A lone arginine stands among aspartates, a glutamate and several leucines on one face of an SOS-response transcriptional repressor. That face, built from helices and the loops beside them, is the site for the nanobody followed here.

Target sequence: MKVNIWKIRNERGLSLDDLELLTGINRNRINRIEQENPKYFPNILELEKIAEALDLKIIDLFDSDYKM

Starting nanobody: QVQLVESGGALVQPGGSLRLSCAASGFISRYTLARWYRQAPGKEREWVAGMKVKDGSTSYEDSVKGRFTISRDDARNTVYLQMNSLKPEDTAVYYCNVVRREQYWGQGTQVTVSS

Modelled complex:
């Protein structure tokens, strides 16, 4: 599973502080879940908040062989 | 197709106040985030303030907290920056910015605080 939040955030010119404002998720937590490290992967509720903030669907925030 | 036009920049004395306006060509309610940036001569553009459009939550760069207020008027499709207690270091071109799936910029308005 690959998390795409860093890519989308930077493409839109959003800082970690911007995404904290939009989602209510602490910026240090956002920074950790943007890392491709299994220890820090986002939970489903975090993905929902981020998707709403970015006007996306949850499925747009990650790549997986098991989405299809 | 999003056009943003800033206005209200002026020359003011230290301690003075200004209100900047950013008129949008479309509905402000369609965006997720509205922001103000500034760029002083010889410096990089820096973030000043942001507002979550949905609920009006705001955040500010530390040096402007308590002095600057971002707001909006949905009926006029306008974003504002109220700037109080202005200092010479606030001298810059101020840019309006809005975000949905991409970001959009205005062309800027000059604010000069003369000591």
């Amino acid at each position: 599973m690959k998390v795409n939040i860093w890519k989308i955030r930077n493409e839109r010119g959003l800082s970690l502080d911007d995404l904290e404002l939009l989602t209510g998720i602490n910026r240090n937590r956002i920074n950790r879940i943007e890392q491709e490290n299994p220890k820090y992967f986002p939970n489903i509720l975090e993905l929902e908040k981020i998707a709403e903030a970015l006007d996306l669907k949850i499925i747009d925030l990650f790549d997986s062989d098991y989405k299809m | 197709q999003v056009q943003l036009v800033e206005s209200g920049g002026a020359l003011v004395q230290p301690g003075g106040s200004l209100r900047l306006s950013c008129a949008a060509s479309g509905f402000i309610s369609r965006y997720t985030l509205a922001r103000w940036y500034r760029q002083a001569p010889g410096k990089e553009r820096e973030w000043v303030a942001g507002m979550k459009v949905k609920d009006g939550s705001t955040s500010y760069e530390d040096s402007v907290k308590g002095r600057f207020t971002i707001s909006r008027d949905d009926a006029r499709n306008t974003v504002y920056l109220q700037m109080n207690s202005l200092k010479p270091e606030d001298t810059a071109v101020y840019y309006c910015n809005v975000v949905r799936r991409e970001q959009y910029w205005g062309q800027g308005t000059q604010v000069t605080v003369s000591s």

All structures here are predictions, and every effect on binding is computed from them rather than measured. Residues are numbered sequentially along each chain, not by an antibody scheme.

The nanobody starts with all three binding loops engaged. In CDR1, Leu33 rests against the target's Asp18 and Leu22, while Arg35 forms a salt bridge with Asp18 and a hydrogen bond to the Gly13 backbone. In CDR2, Lys52 lies across the target's Leu21 and Leu22, and Lys54 pairs with Glu52. In CDR3, Val99 meets the target's Leu14, Arg100 and Arg101 both pair with Asp55, and Arg101 and Gln103 lean on that lone arginine, Arg12. Each mutant carries one or more swaps in the nanobody and is compared with the working design, the best sequence so far.

The first mutant changes Ser59 to Arg in CDR2 and is predicted to bind more tightly. The serine only grazes the target's Leu21. Arginine reaches far enough to lie against Asp17 and form salt bridges with both Asp17 and Asp18, so the gain probably comes from bringing a positive charge to this acidic pair. Arg59 joins the working design.

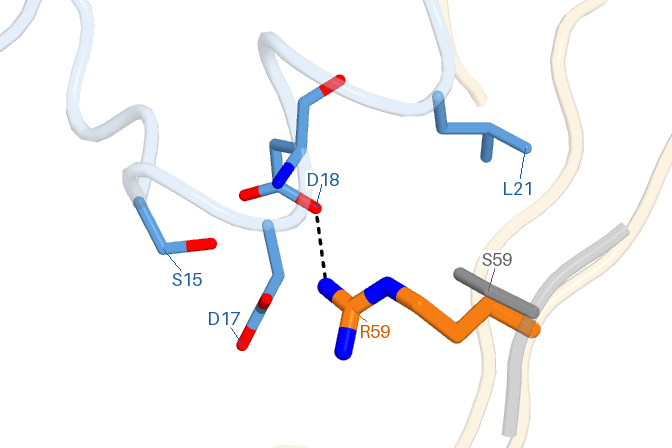
Ser59 to Arg beside the target's Ser15, Asp17, Asp18 and Leu21, with the old side chain gray, the new one orange and target residues blue. These views use one predicted model apiece and draw its polar contacts as dashes; a bond that most other predictions lack is treated as absent in the text.

Combining Leu33 to Val, Arg59 to Phe and Arg100 to Tyr gives a much lower predicted affinity. No reliable pose emerges, so only the old contacts can guide us. The swaps remove the charges facing the target's Asp17, Asp18 and Asp55 from positions 59 and 100, and shorten the side chain on Leu22. Any of these could matter.

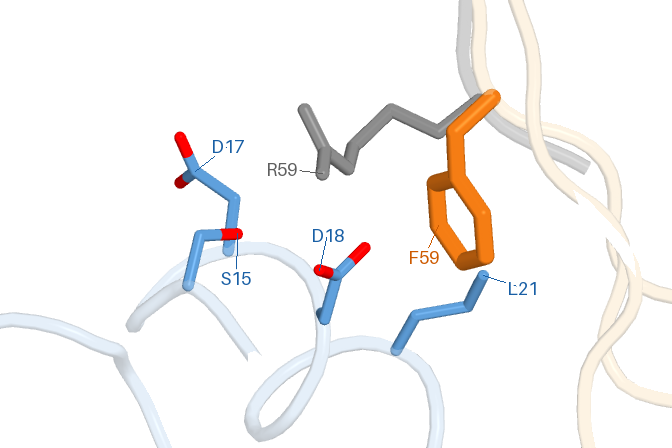
Arg59 to Phe, overlaid on the earlier pose, near the target's Asp17, Asp18 and Leu21.

With Leu33 to Thr, Arg35 to Lys and Gly50 to Asn, the nanobody is predicted to bind far more weakly, and its placement is uncertain. Lysine keeps the charge of Arg35 but may not span the target's Asp18 and Gly13 as the branched tip of arginine does. Threonine also offers Leu22 less hydrophobic surface, and asparagine adds bulk near Leu21, so the cause stays open.

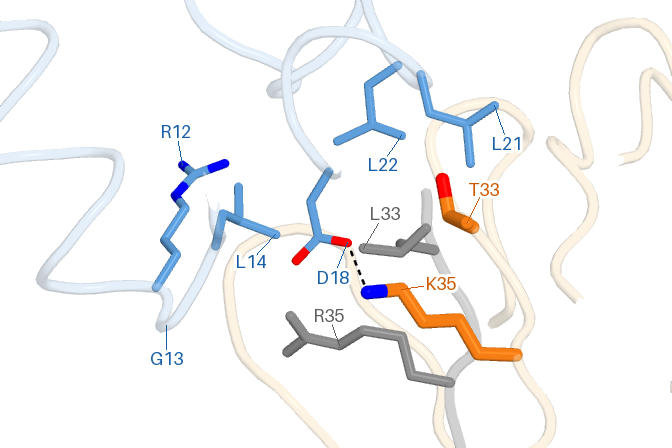
Arg35 to Lys and Leu33 to Thr, with the target's Gly13, Leu14, Asp18 and Leu22.

Arg35 to Gly, paired with Ser57 to Asn, sharply lowers predicted affinity and leaves no trustworthy pose. Ser57 has little contact with the target, whereas Arg35 holds both Asp18 and the Gly13 backbone. Losing the arginine is the likelier explanation, though neither swap is tested alone.

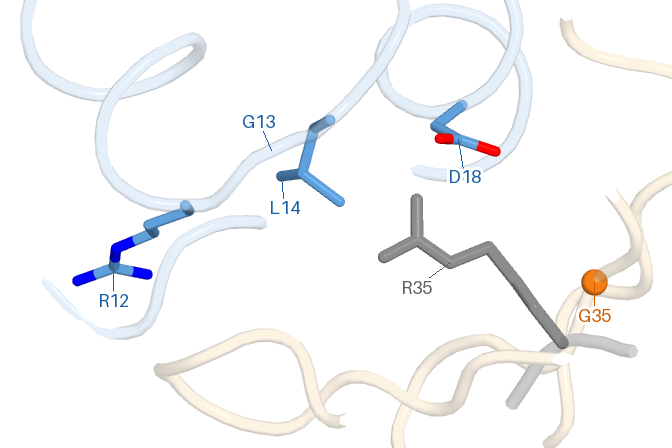
Arg35 to Gly beside the target's Arg12, Gly13, Leu14 and Asp18.

Changing Lys54 to Gly leaves predicted affinity about the same. The salt bridge to the target's Glu52 disappears, but the nanobody's Tyr31 now touches and hydrogen-bonds to that glutamate, and a few CDR3 contacts shift. A neighbor may thus compensate for a lost salt bridge. With no clear gain, the working design keeps Lys54.

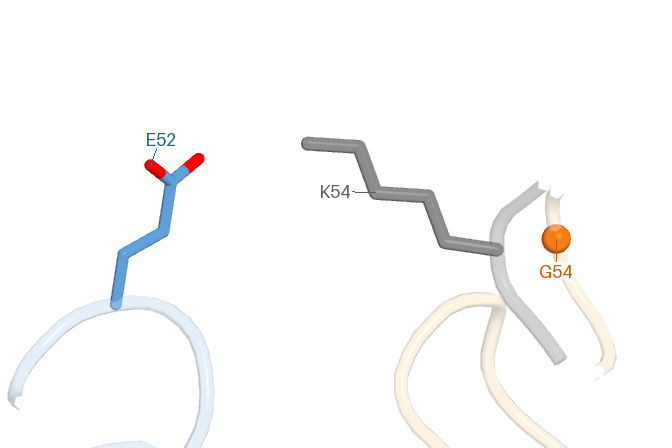
Lys54 to Gly opposite the target's Glu52.

A mutant carrying Leu33 to Arg, Arg59 to Ser and Arg101 to Asn is expected to bind much more weakly. It has no dependable pose. Restoring Ser59 undoes the earlier gain, asparagine cannot form the salt bridge from Arg101 to the target's Asp55, and a long charged side chain may fit poorly where Leu33 meets Leu22.

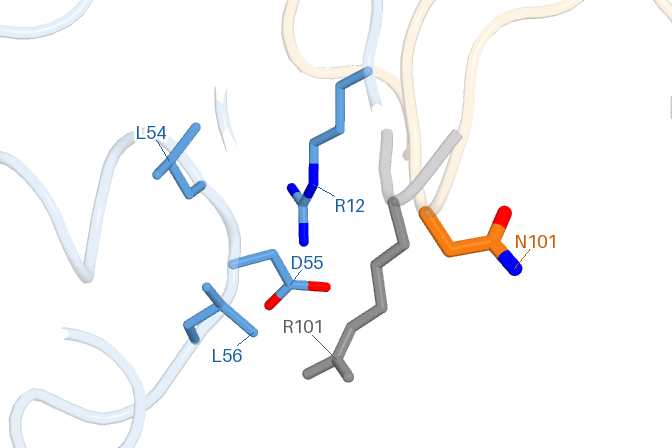
Arg101 to Asn, overlaid on the earlier pose, near the target's Arg12, Leu54, Asp55 and Leu56.

Predicted affinity falls steeply when Leu33 to Gln accompanies Arg101 to Ile, and the complex cannot be modelled with confidence. Glutamine brings a polar group to the target's Leu22, while the isoleucine side chain has no hydrogen bond to offer Asp55. Either mismatch could contribute.

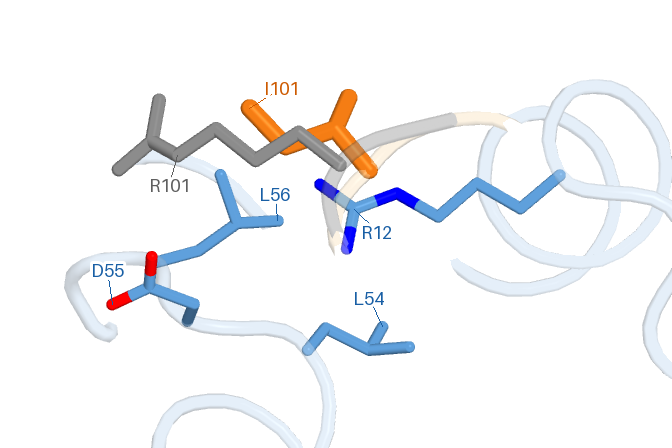
Arg101 to Ile, overlaid on the earlier pose, with the target's Arg12 and Asp55.

Thr58 to Gly with Arg59 to Thr is predicted to bind more weakly. Position 58 gives up only a glancing touch on the target's Leu21. Thr59 settles against that leucine but loses both salt bridges to Asp17 and Asp18. The new hydrophobic contact seems a poor exchange, although glycine may also loosen the loop.

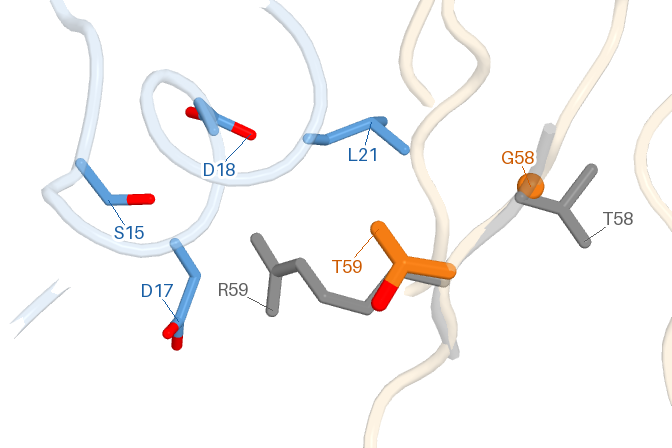
Arg59 to Thr and Thr58 to Gly beside the target's Asp17, Asp18 and Leu21.

Making Thr58 to Ser, Arg59 to Lys and Gln103 to Arg together leaves predicted affinity far lower, with no credible pose. The first two swaps look conservative, yet lysine has fewer hydrogen-bond donors to share between the target's two aspartates. The third puts a positive charge where glutamine lay against Arg12, which may cause repulsion. Their effects cannot be separated.

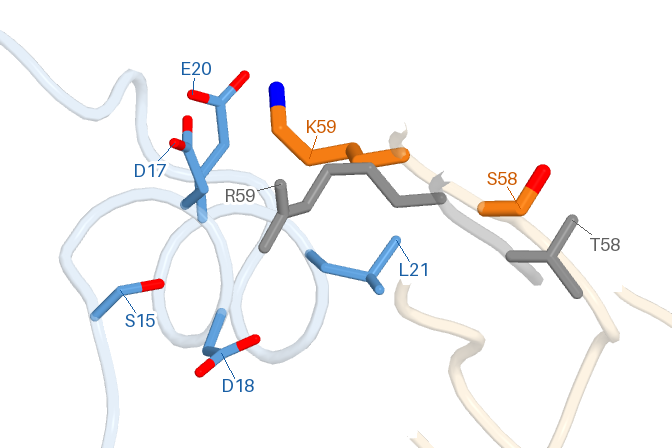
Arg59 to Lys and Thr58 to Ser near the target's Asp17, Asp18, Glu20 and Leu21.

For Thr32 to Lys with Lys52 to Ser, predicted affinity is higher. Thr32 in CDR1 scarcely reaches the target, but Lys32 lies against Leu22, Ala53 and Asp55 and engages Glu52 through a salt bridge and a backbone hydrogen bond. Ser52 gives up most of the old lysine's hold on Leu21 and Leu22.

Elsewhere, the nanobody's Ser57, Arg100 and Gln103 gain contacts, while Arg59 loses its bridge to Asp18. Filling the space at position 32 plausibly outweighs the losses, and both swaps are carried forward.

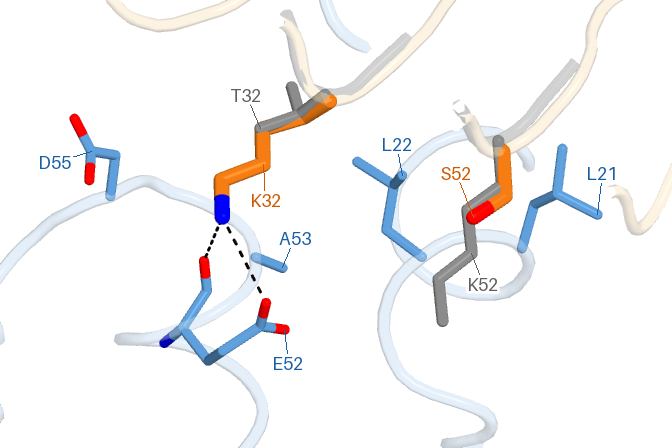
Thr32 to Lys and Lys52 to Ser, with the target's Leu21, Leu22, Glu52, Ala53 and Asp55.

The mutant with Lys32 to Ile, Ser52 to Lys and Arg101 to Tyr is predicted to bind more tightly. Ile32 trades the lysine's polar bonds for hydrophobic contact with the target's Leu22 and Leu54. The restored Lys52 again covers Leu21 and Leu22 and hydrogen-bonds to the Leu22 backbone, while the recent gains at Ser57, Arg100 and Gln103 fade.

Tyr101 still rests on the target's Arg12 and Asp55, and it hydrogen-bonds to both the side chain and backbone of the aspartate. It forfeits a salt bridge but removes a positive charge from beside Arg12. No swap can claim the credit alone, and all three enter the working design.

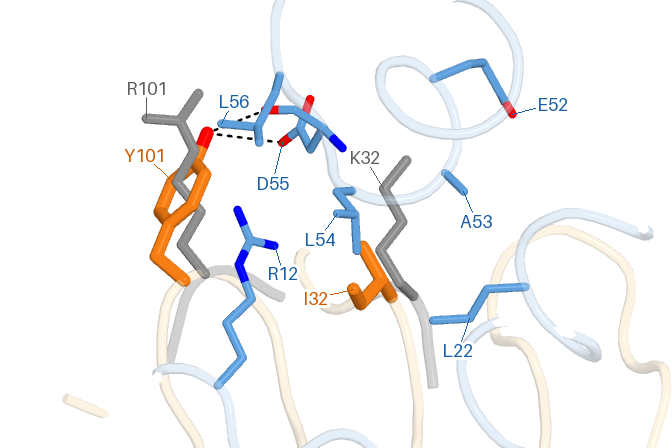
Arg101 to Tyr and Lys32 to Ile among the target's Arg12, Leu22, Leu54 and Asp55.

On its own, Leu33 to Val lowers predicted affinity. Leucine sits snugly against the target's Asp18 and Leu22, whereas valine, one carbon smaller, only brushes Leu14 and Leu22. Being hydrophobic is apparently not enough here, as the side chain must also fill the space.

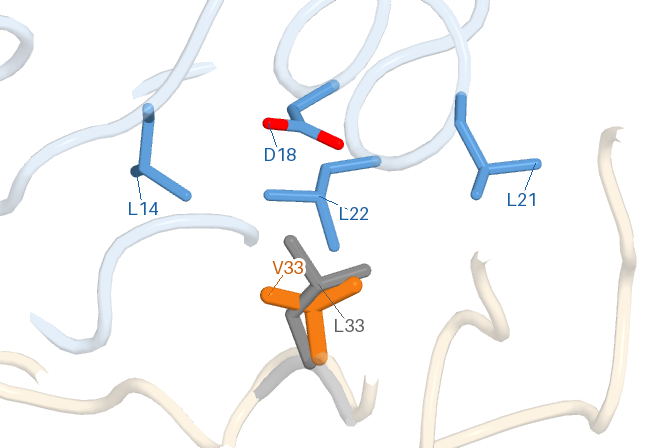
Leu33 to Val with the target's Leu14, Asp18, Leu21 and Leu22.

Leu33 to Ile is predicted to bind about as tightly as the working design. Isoleucine matches leucine in size and keeps its contacts with the target's Asp18 and Leu22. Since it branches at the same carbon as valine, size appears to matter more than branching. Leu33 stays.

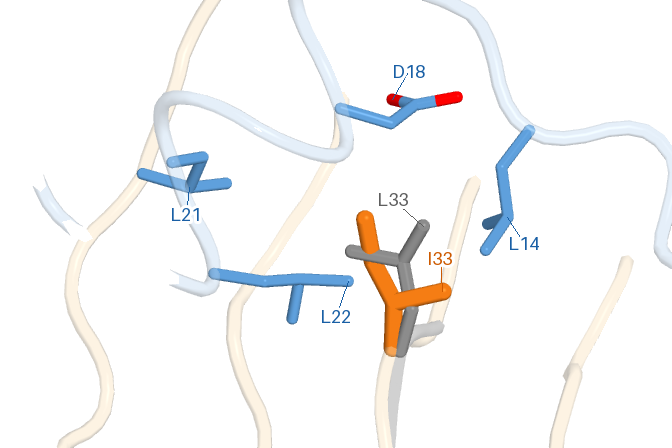
Leu33 to Ile with the target's Leu14, Asp18, Leu21 and Leu22.

Swapping Met51 to Pro and Ser57 to Thr yields much weaker predicted binding and no convincing pose. Both original residues merely skim the target's Leu21, so their contacts do not explain the drop. Proline might distort the backbone next to the nanobody's Lys52.

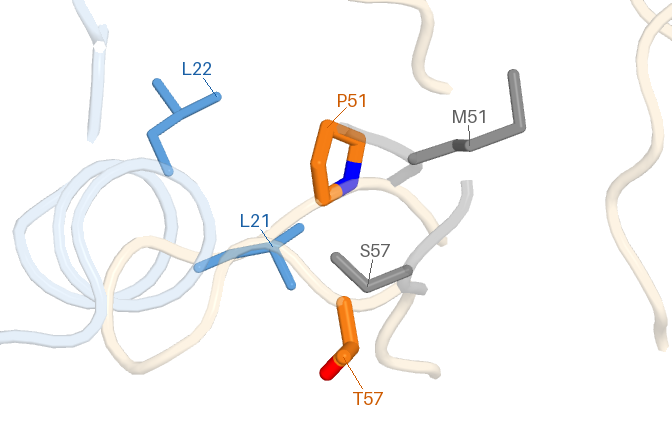
Met51 to Pro and Ser57 to Thr, overlaid on the earlier pose, near the target's Leu21 and Leu22.

Arg59 to Pro together with Tyr101 to Trp is predicted to bind far more weakly. Proline touches the target's Leu21 but abandons Asp17 and Asp18. Tryptophan still lies on Arg12 but loses the tyrosine's contact and hydrogen bonds with Asp55. Losing polar anchors in two separate places probably accounts for the size of the drop.

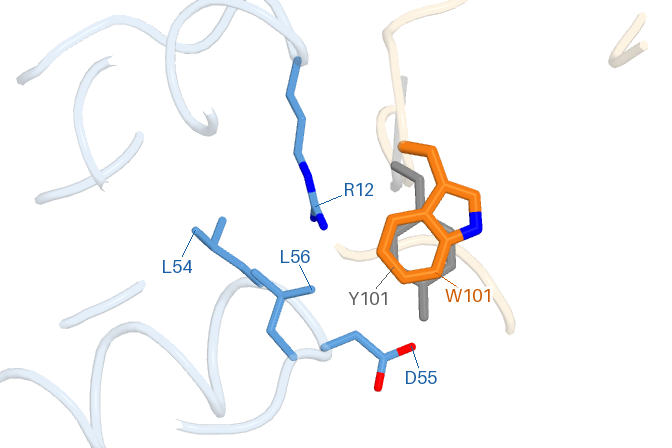
Tyr101 to Trp beside the target's Arg12, Leu54, Asp55 and Leu56.

Thr58 to Asp makes little difference to predicted affinity. Both side chains have only a faint contact with the target's Leu21, suggesting that this position is peripheral enough to tolerate a negative charge. Thr58 is retained.

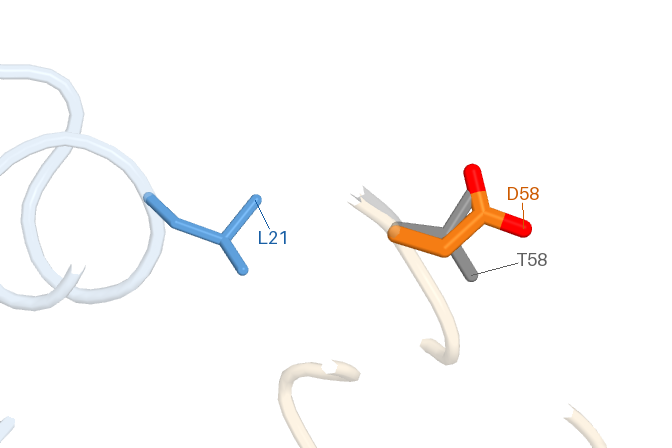
Thr58 to Asp near the target's Leu21.

The best design overall therefore differs from the start by Thr32 to Ile, Ser59 to Arg and Arg101 to Tyr. It is predicted to bind much more tightly than the starting nanobody, and its interface is modelled with confidence.

Final nanobody: QVQLVESGGALVQPGGSLRLSCAASGFISRYILARWYRQAPGKEREWVAGMKVKDGSTRYEDSVKGRFTISRDDARNTVYLQMNSLKPEDTAVYYCNVVRYEQYWGQGTQVTVSS

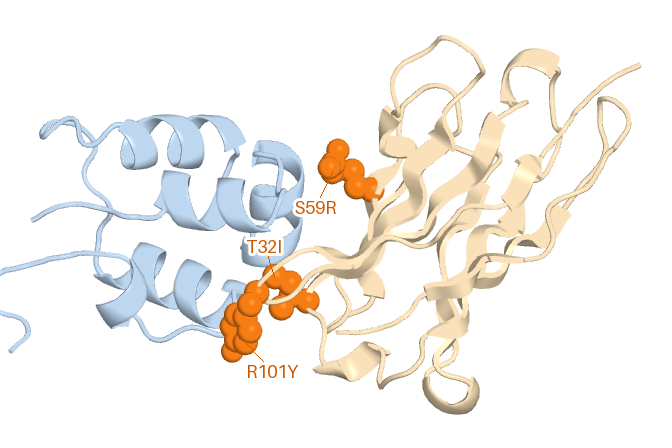
The whole final complex, with the target pale blue, the nanobody pale orange and side chains that differ from the start as orange spheres.

Against this target, the predictions favor positive charge at the aspartates and close hydrophobic contact at the leucines. The best-supported choices are arginine at nanobody position 59, facing Asp17 and Asp18, and leucine or isoleucine at 33, against Leu22. Position 32 seems to benefit from a side chain that reaches Leu22 and its surroundings, as isoleucine and lysine do. At 101, tyrosine appears to suit both Arg12 and Asp55.

Arg35, Lys52, Val99 and Arg100 also carry the modelled interface, though none is tested alone, while positions 54 and 58 allow some variation. The predictions argue against shrinking position 33, giving up Arg59 or losing the hydrogen bonds from 101 to the target's Asp55. More tentatively, they disfavor replacing Arg35, putting proline in CDR2 or adding positive charge beside the target's Arg12.